The target is a MerR family transcriptional regulator from Exiguobacterium. The site at issue combines helical surface with neighbouring loops, and the binder is a nanobody (VHH) of 112 residues.

Target sequence: MYTISEISRLTQTTAHTIRYYEKEGLLFPSRTANGVRRYDETQLTWLRFVLRLRATHMPIEQIRQYVDLFLSSSDEHDTTNDRLRLLEAHQQTVRAQLQELQQTEQMITDKIAAYRRLHPSVSTDPVRFP

Starting design: EVQLVESGGGLVQAGGSLRLSCVASGINVRYRPIAWYRQPPGNERDWVATILEETTSYADSVKGRFTVSRDNAKNTLYLQMNSLEPEDTATYYCWDYKKEIWGQGTLVTVSS

Modelled complex:
Amino acid sequence: MYTISEISRLTQTTAHTIRYYEKEGLLFPSRTANGVRRYDETQLTWLRFVLRLRATHMPIEQIRQYVDLFLSSSDEHDTTNDRLRLLEAHQQTVRAQLQELQQTEQMITDKIAAYRRLHPSVSTDPVRFP
Amino acid sequence: EVQLVESGGGLVQAGGSLRLSCVASGINVRYRPIAWYRQPPGNERDWVATILEETTSYADSVKGRFTVSRDNAKNTLYLQMNSLEPEDTATYYCWDYKKEIWGQGTLVTVSS
Repeated sequence: MYTISEISRLTQTTAHTIRYYEKEGLLFPSRTANGVRRYDETQLTWLRFVLRLRATHMPIEQIRQYVDLFLSSSDEHDTTNDRLRLLEAHQQTVRAQLQELQQTEQMITDKIAAYRRLHPSVSTDPVRFP
Repeated sequence: EVQLVESGGGLVQAGGSLRLSCVASGINVRYRPIAWYRQPPGNERDWVATILEETTSYADSVKGRFTVSRDNAKNTLYLQMNSLEPEDTATYYCWDYKKEIWGQGTLVTVSS
């Protein structure tokens, strides 16, 4: 079991953000008899999933909708297709982000090459902007 | 509306094996973070194992001896306990993290 401080360190995420995700129904820590939060590996894996969605700019409301659908799914009310639609829509957003990053990386590569042609004696050090 | 019912406890000799069951109603074990806890006589409840989706987690004291699994068709969580020791003597509970609900427990006694 991890404390909130240990989870915060492992995920490089503030304790305030972790408590916010719990308040929003995205995390379900256990509690000691004294009410202290504890986390196991399943909750760490789940938190990392939520953090990946946030890092790719999935709105908190959509993440909450996904989690609510997941936890409420049953044989009588199967939410698989609804969850799939949410993830597919976000996957398209992530693909668009990848394309923008690739274009940016190429622009930077071209600029570095141009600067190295102007300064051929600086082959090992990074180019610094004035 | 949500209920968890543990069964399969009993008396077993040290080195023996036992499988506990947690039958759920009102929730689906496939989609819930559910844990096994145990309460040794005169002590607090200790975390044993958790399962969520494809991820499992075990307390160090049971790692390699205990295995948690699900049967989704029976809406049942299992705890397979192998190489049992007298220190494993406890009442075993399952716990749903979302609803914060305990079952009534099942007693496991390991004799030497």

Numbering runs sequentially along each chain and follows no antibody scheme. At the outset, the binder's CDR1 lies against target F70, L71 and S73, CDR2 covers target D40 to W46 and reaches F70, and CDR3 meets target P29, S30 and L71. Nothing here is measured: all structures and outcomes come from computational prediction. Each mutant is built on, and compared with, the best binder so far, called the working design.

Problem: Binder I34 has no steady target contact, and E53 rests on target F70. What does I34L/E53D do?

Solution: Predicted affinity increases, and both changes enter the working design. L34 stays off the target, while D53 touches target W46 as well as F70. Binder Y97 gains target F28, though L52 leaves target F70. The shorter acid may fit better, or L34 may adjust the loop from within.

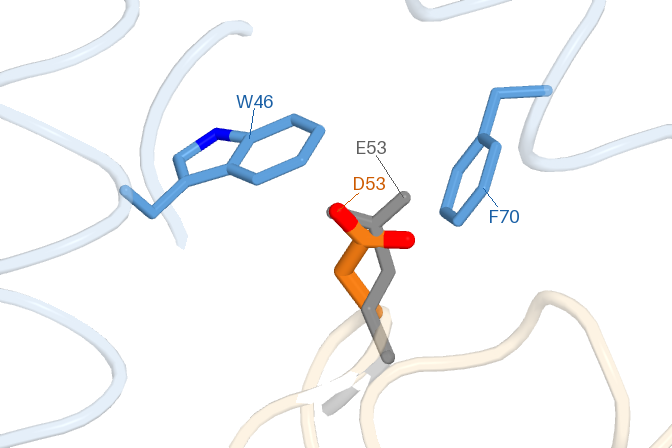
Binder change E53D beside target W46 and F70, with the old side chain gray, the new one orange and target residues blue. Each close-up shows one of several predicted models, with close polar atoms joined by dashes; a bond that most other predictions lack is treated as absent in the text.

Problem: Binder N28 touches target S74, and D53 touches target W46 and F70. How does N28I/D53E fare?

Solution: It scores below the working design and is dropped. I28 adds target S73, but E53 loses target W46. This fits a preference for aspartate over glutamate, though I28 may share the blame.

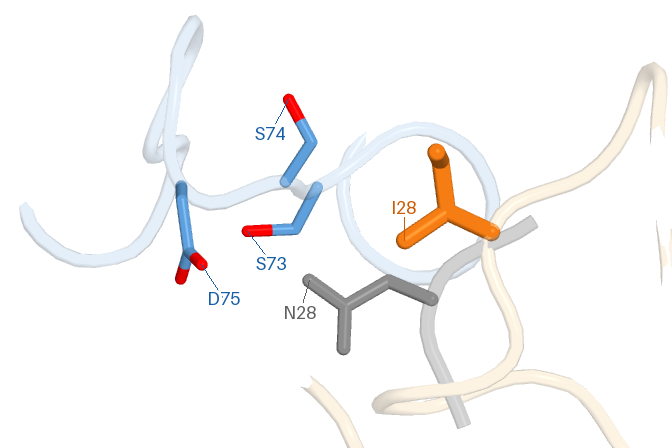
Binder change N28I near target S73, S74 and D75.

Problem: With binder N28 against target S74 and T55 against target T42, what follows from N28S/T55Y?

Solution: A large predicted loss rules it out. S28 keeps its contact, Y55 adds target T45, and binder R30 pairs with target D75, but binder S57 leaves target D40 and E41. The rigid ring may displace that part of CDR2.

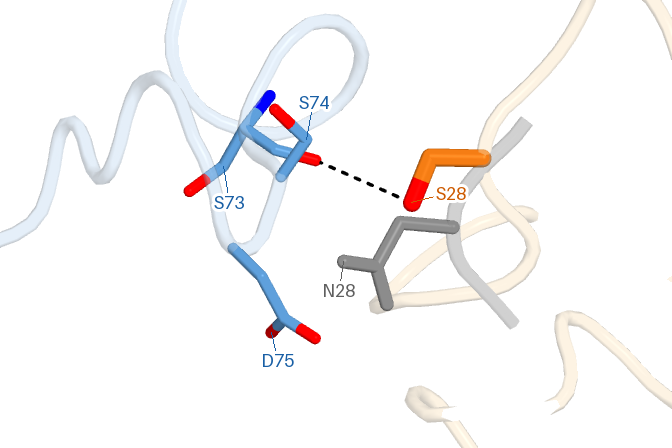
Binder change N28S with target S73, S74 and D75.

Problem: Binder L52 sits against target T42, Q43 and W46, and T55 also meets target T42. What happens with L52K/T55D?

Solution: Computed binding goes down sharply, and neither change is kept. The nanobody can no longer be placed reliably. Burying charges near the target's tryptophan plausibly costs too much hydration.

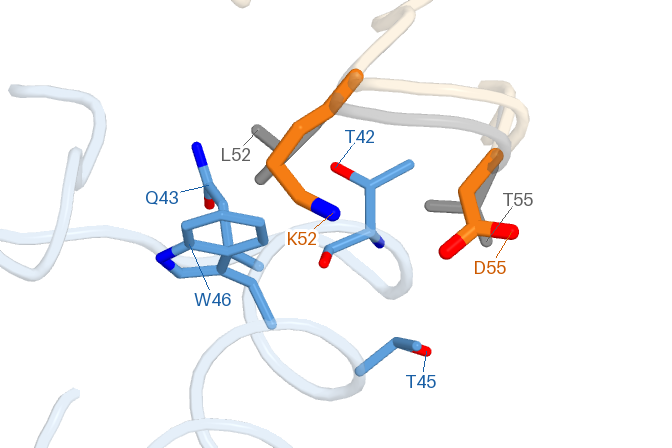
Binder changes L52K/T55D, overlaid on the working design's pose, with target T42, Q43, T45 and W46.

Problem: Binder T50 hydrogen-bonds to target D40 and touches T42, while binder S57 lies on target D40 and E41. What about T50Y/S57Q?

Solution: The mutant scores far below the working design and is discarded. Its binding position is uncertain. Both side chains grow, so crowding and loss of the threonine's hydrogen bond are likely causes.

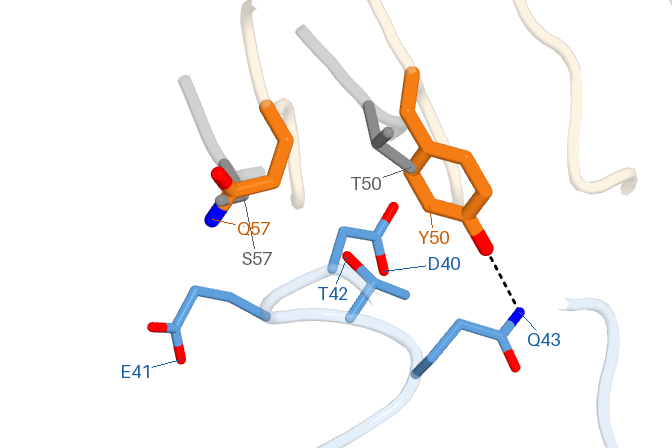
Binder changes T50Y/S57Q by target D40, E41, T42 and Q43.

Problem: In CDR1, Y31 contacts target F70 and S73, and P33 contacts target F28 and L71. How does Y31F/P33K compare?

Solution: Predicted affinity decreases, so the working design stands. F31 keeps the tyrosine's partners. K33 hydrogen-bonds to the backbone of target F28, forms a salt bridge with D40 and touches Q43. These contacts do not explain the loss; perhaps proline's rigidity matters more.

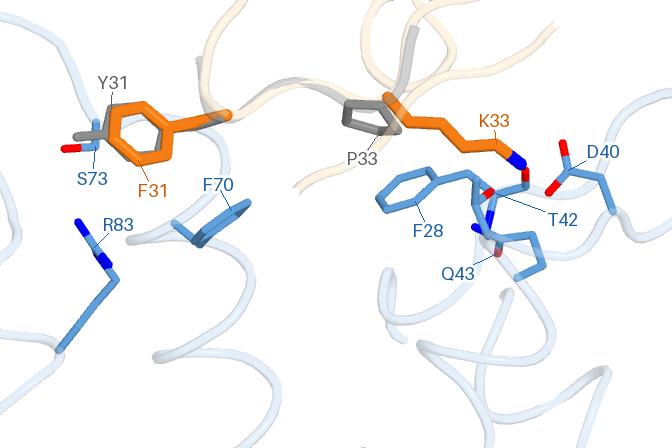
Binder changes Y31F/P33K among target F28, D40, Q43, F70 and S73.

Problem: Binder N28 meets target S74, and T50 bonds to target D40 beside T42. What comes of N28I/T50H?

Solution: Computed binding goes down steeply, and the pair is set aside. No dependable complex emerges. Like tyrosine, histidine may be too bulky at position 50, although neither is tested alone.

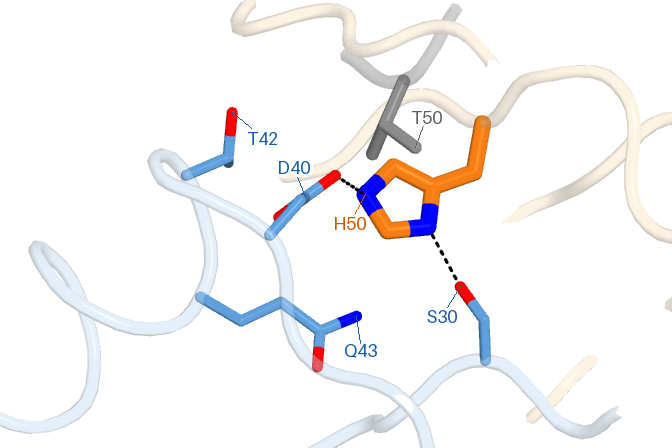
Binder change T50H with target S30, D40, T42 and Q43.

Problem: Binder Y31 leans on target F70 and S73, while Y97 in CDR3 covers target F28, P29 and S30, hydrogen-bonding to the last. What does Y31G/Y97D bring?

Solution: The predicted loss is large, and both tyrosines stay. The mutant's placement is unresolved. Removing two rings probably sacrifices packing, and D97 may be repelled by nearby target D40.

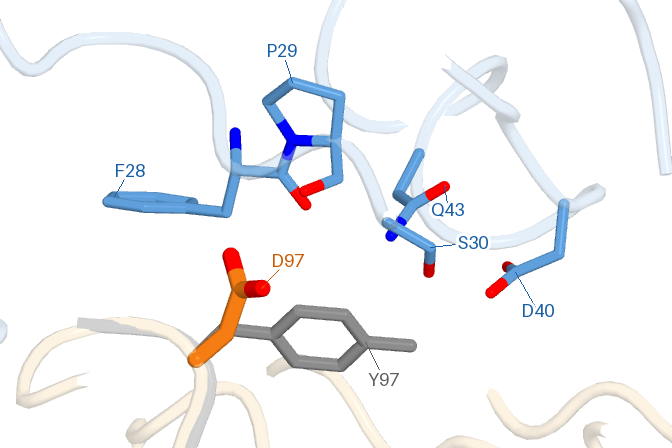
Binder change Y97D, overlaid on the working design's pose, near target F28, P29, S30 and D40.

Problem: Binder D53 touches target W46 and F70, and T55 touches only target T42. Where does D53W/T55M land?

Solution: It scores above the working design and replaces it. W53 rests on target F70, and M55 stretches across target T42, T45 and W46. Binder R30 gains a salt bridge to target D75, while a few other contacts come and go. Flexible methionine may follow the helix where tyrosine could not, though W53 may also contribute.

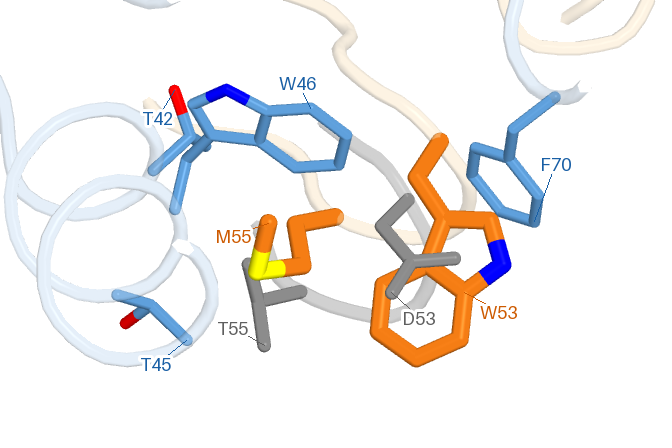
Binder changes D53W/T55M against target T42, T45, W46 and F70.

Problem: Binder R32 only grazes target L71, and W53 lies on target F70. What is the effect of R32F/W53I?

Solution: Predicted affinity decreases greatly, and the mutant is dropped. F32 settles on target L71, and I53 reaches target W46 and F70, but binder Y31 and P33 both lose target L71. The new phenylalanine may disturb CDR1, or the tryptophan's broad face may be missed.

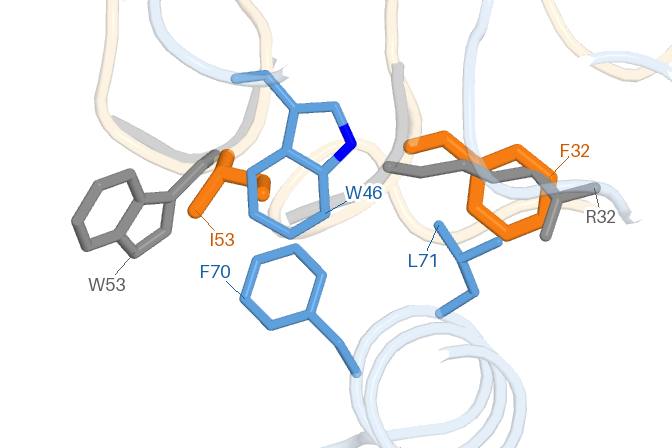
Binder changes R32F/W53I beside target W46, F70 and L71.

Problem: Binder L52 contacts target T42 and W46, and Y97 spans target F28 to S30. How does L52R/Y97T do?

Solution: It falls far below the working design in predicted affinity and is not kept. No trustworthy arrangement is found. Arginine may suit the leucine's nonpolar setting poorly, and threonine may be too short to reach the target loop.

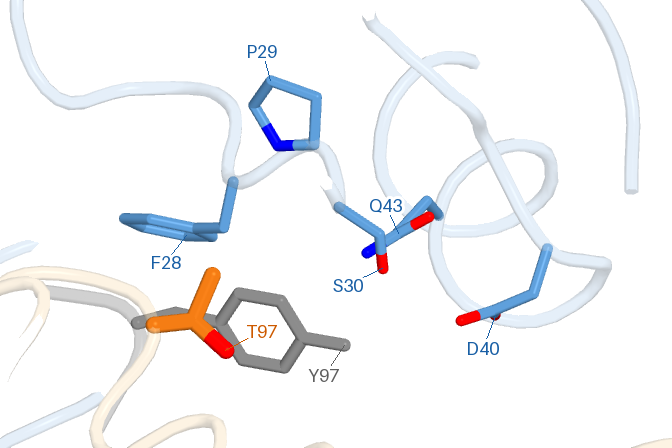
Binder change Y97T, overlaid on the working design's pose, with target F28, P29 and S30.

Problem: Binder Y31 now touches target F70, L71 and S73, and P33 touches target F28 and L71. What happens with Y31H/P33V?

Solution: Computed binding goes down markedly, leaving the working design as it is. The modelled complex is too uncertain to show contacts. A second loss on replacing P33 suggests that it shapes CDR1, though position 31 changes both times.

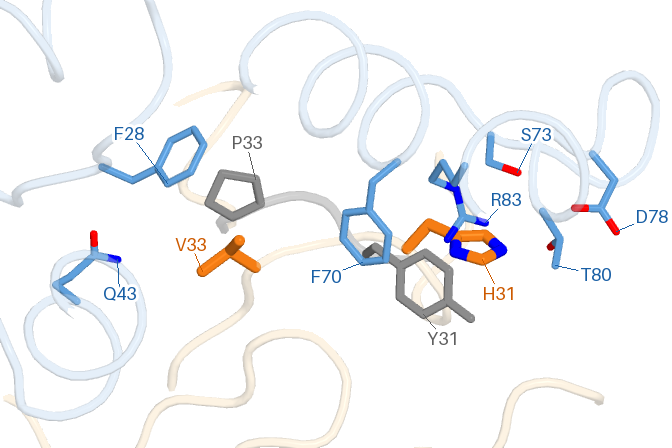
Binder changes Y31H/P33V near target F28, Q43, F70 and S73.

Problem: Binder R30 touches target S74 and pairs with D75, while binder L52 meets target T42 and W46. What does R30S/L52V yield?

Solution: The result is a heavy predicted loss, and neither change survives. The binder finds no convincing position. Serine cannot form the salt bridge, and valine may fall short of target W46.

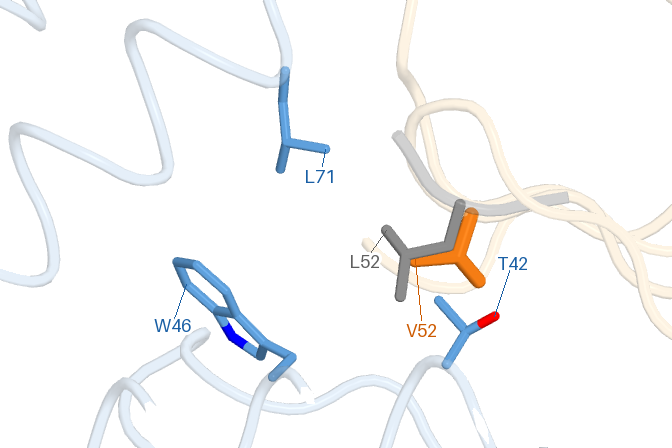
Binder change L52V with target T42, W46 and L71.

Problem: Binder Y31 contacts target F70, L71 and S73, and Y97 covers target F28 to S30, with a hydrogen bond to S30. How does Y31N/Y97K fare?

Solution: Computed binding goes up, and this becomes the working design. N31 touches target F70 and hydrogen-bonds to its backbone. K97 does likewise with target F28 and keeps the bond to S30. Both rings thus seem replaceable when the new side chains can reach the target's backbone.

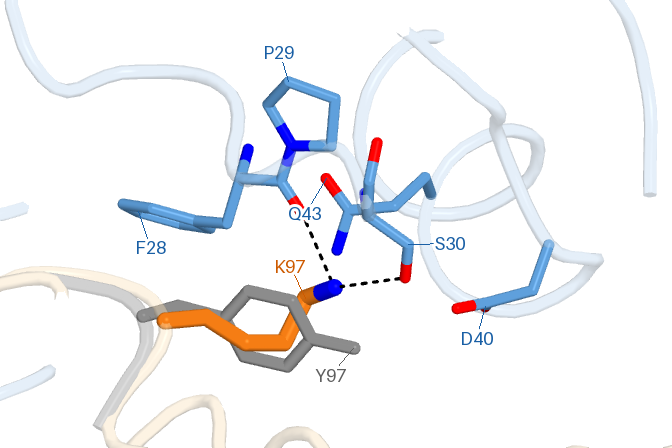
Binder change Y97K by target F28, P29, S30 and D40.

Problem: Binder I51 makes no steady target contact, whereas M55 spans target T42, T45 and W46. What follows from I51V/M55T?

Solution: Predicted affinity decreases, and the mutant is set aside. V51 merely brushes target T42, and T55 retains only that residue. Losing methionine's reach along the helix is the likeliest cause.

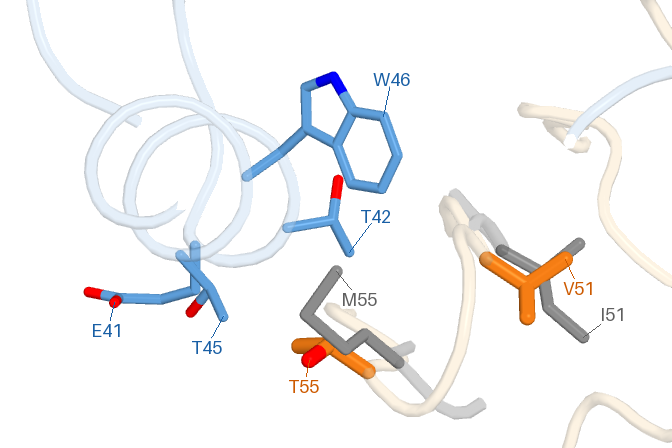
Binder changes I51V/M55T alongside target E41, T42, T45 and W46.

Problem: Binder N31 bonds to the backbone of target F70, and M55 lies along target T42, T45 and W46. What does N31Y/M55T do?

Solution: It scores below the working design, so N31 and M55 remain. Y31 regains target L71 and S73 but lacks the backbone bond, T55 meets only target T42, and binder R30 loses its salt bridge. Two losses sharing M55T support methionine without isolating it.

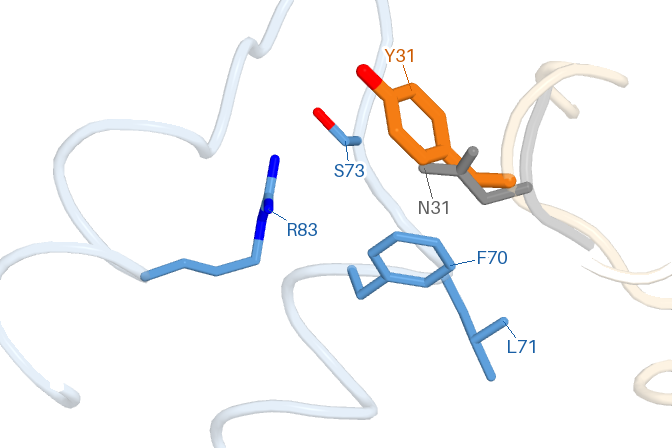
Binder change N31Y with target F70, L71, S73 and R83.

Problem: Binder N28 rests on target S74, and T56 just skims target T42. How does N28D/T56Y compare?

Solution: There is a predicted loss, and neither change is adopted. D28 only brushes target S73 and S74, Y56 gains no firmer contact, and binder K98 loses its salt bridge to target D68. The new acid may be unwelcome so near target D75.

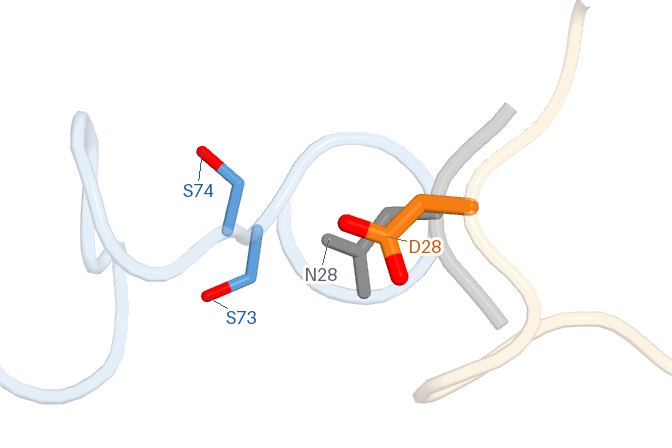
Binder change N28D beside target S73 and S74.

The best design overall is the one reached with Y31N/Y97K. It carries Y31N/I34L/E53W/T55M/Y97K relative to the start, its predicted affinity is far higher, and its interface is modelled with confidence.

Final design: EVQLVESGGGLVQAGGSLRLSCVASGINVRNRPLAWYRQPPGNERDWVATILWEMTSYADSVKGRFTVSRDNAKNTLYLQMNSLEPEDTATYYCWDKKKEIWGQGTLVTVSS

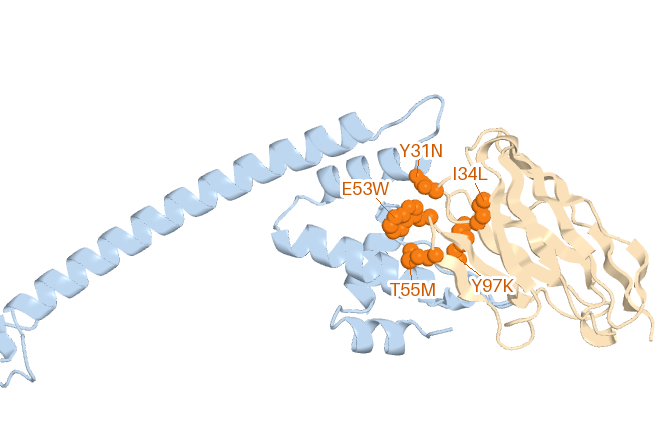
The whole final complex, with the target pale blue, the binder pale orange and side chains that differ from the start as orange spheres.

Because every mutant pairs two changes, preferences at single positions remain inferences. The predictions favor a nonpolar CDR2 surface, with binder L52 on target W46, W53 on target F70 and a flexible M55 along target T42, T45 and W46. Beside it, they favor a small hydrogen-bond donor, binder T50, facing target D40, which framework W47 and CDR2 S57 also touch. Around this core, they favor polar side chains that reach backbone, binder N31 to target F70 and binder K97 to target F28, along with basic binder R30 and K98 opposite target D75 and D68. They also favor keeping binder N28 and P33. On the binder, the predictions argue against rings at 50, charged or shorter residues at 52, tyrosine or aspartate at 55, and short side chains at 97.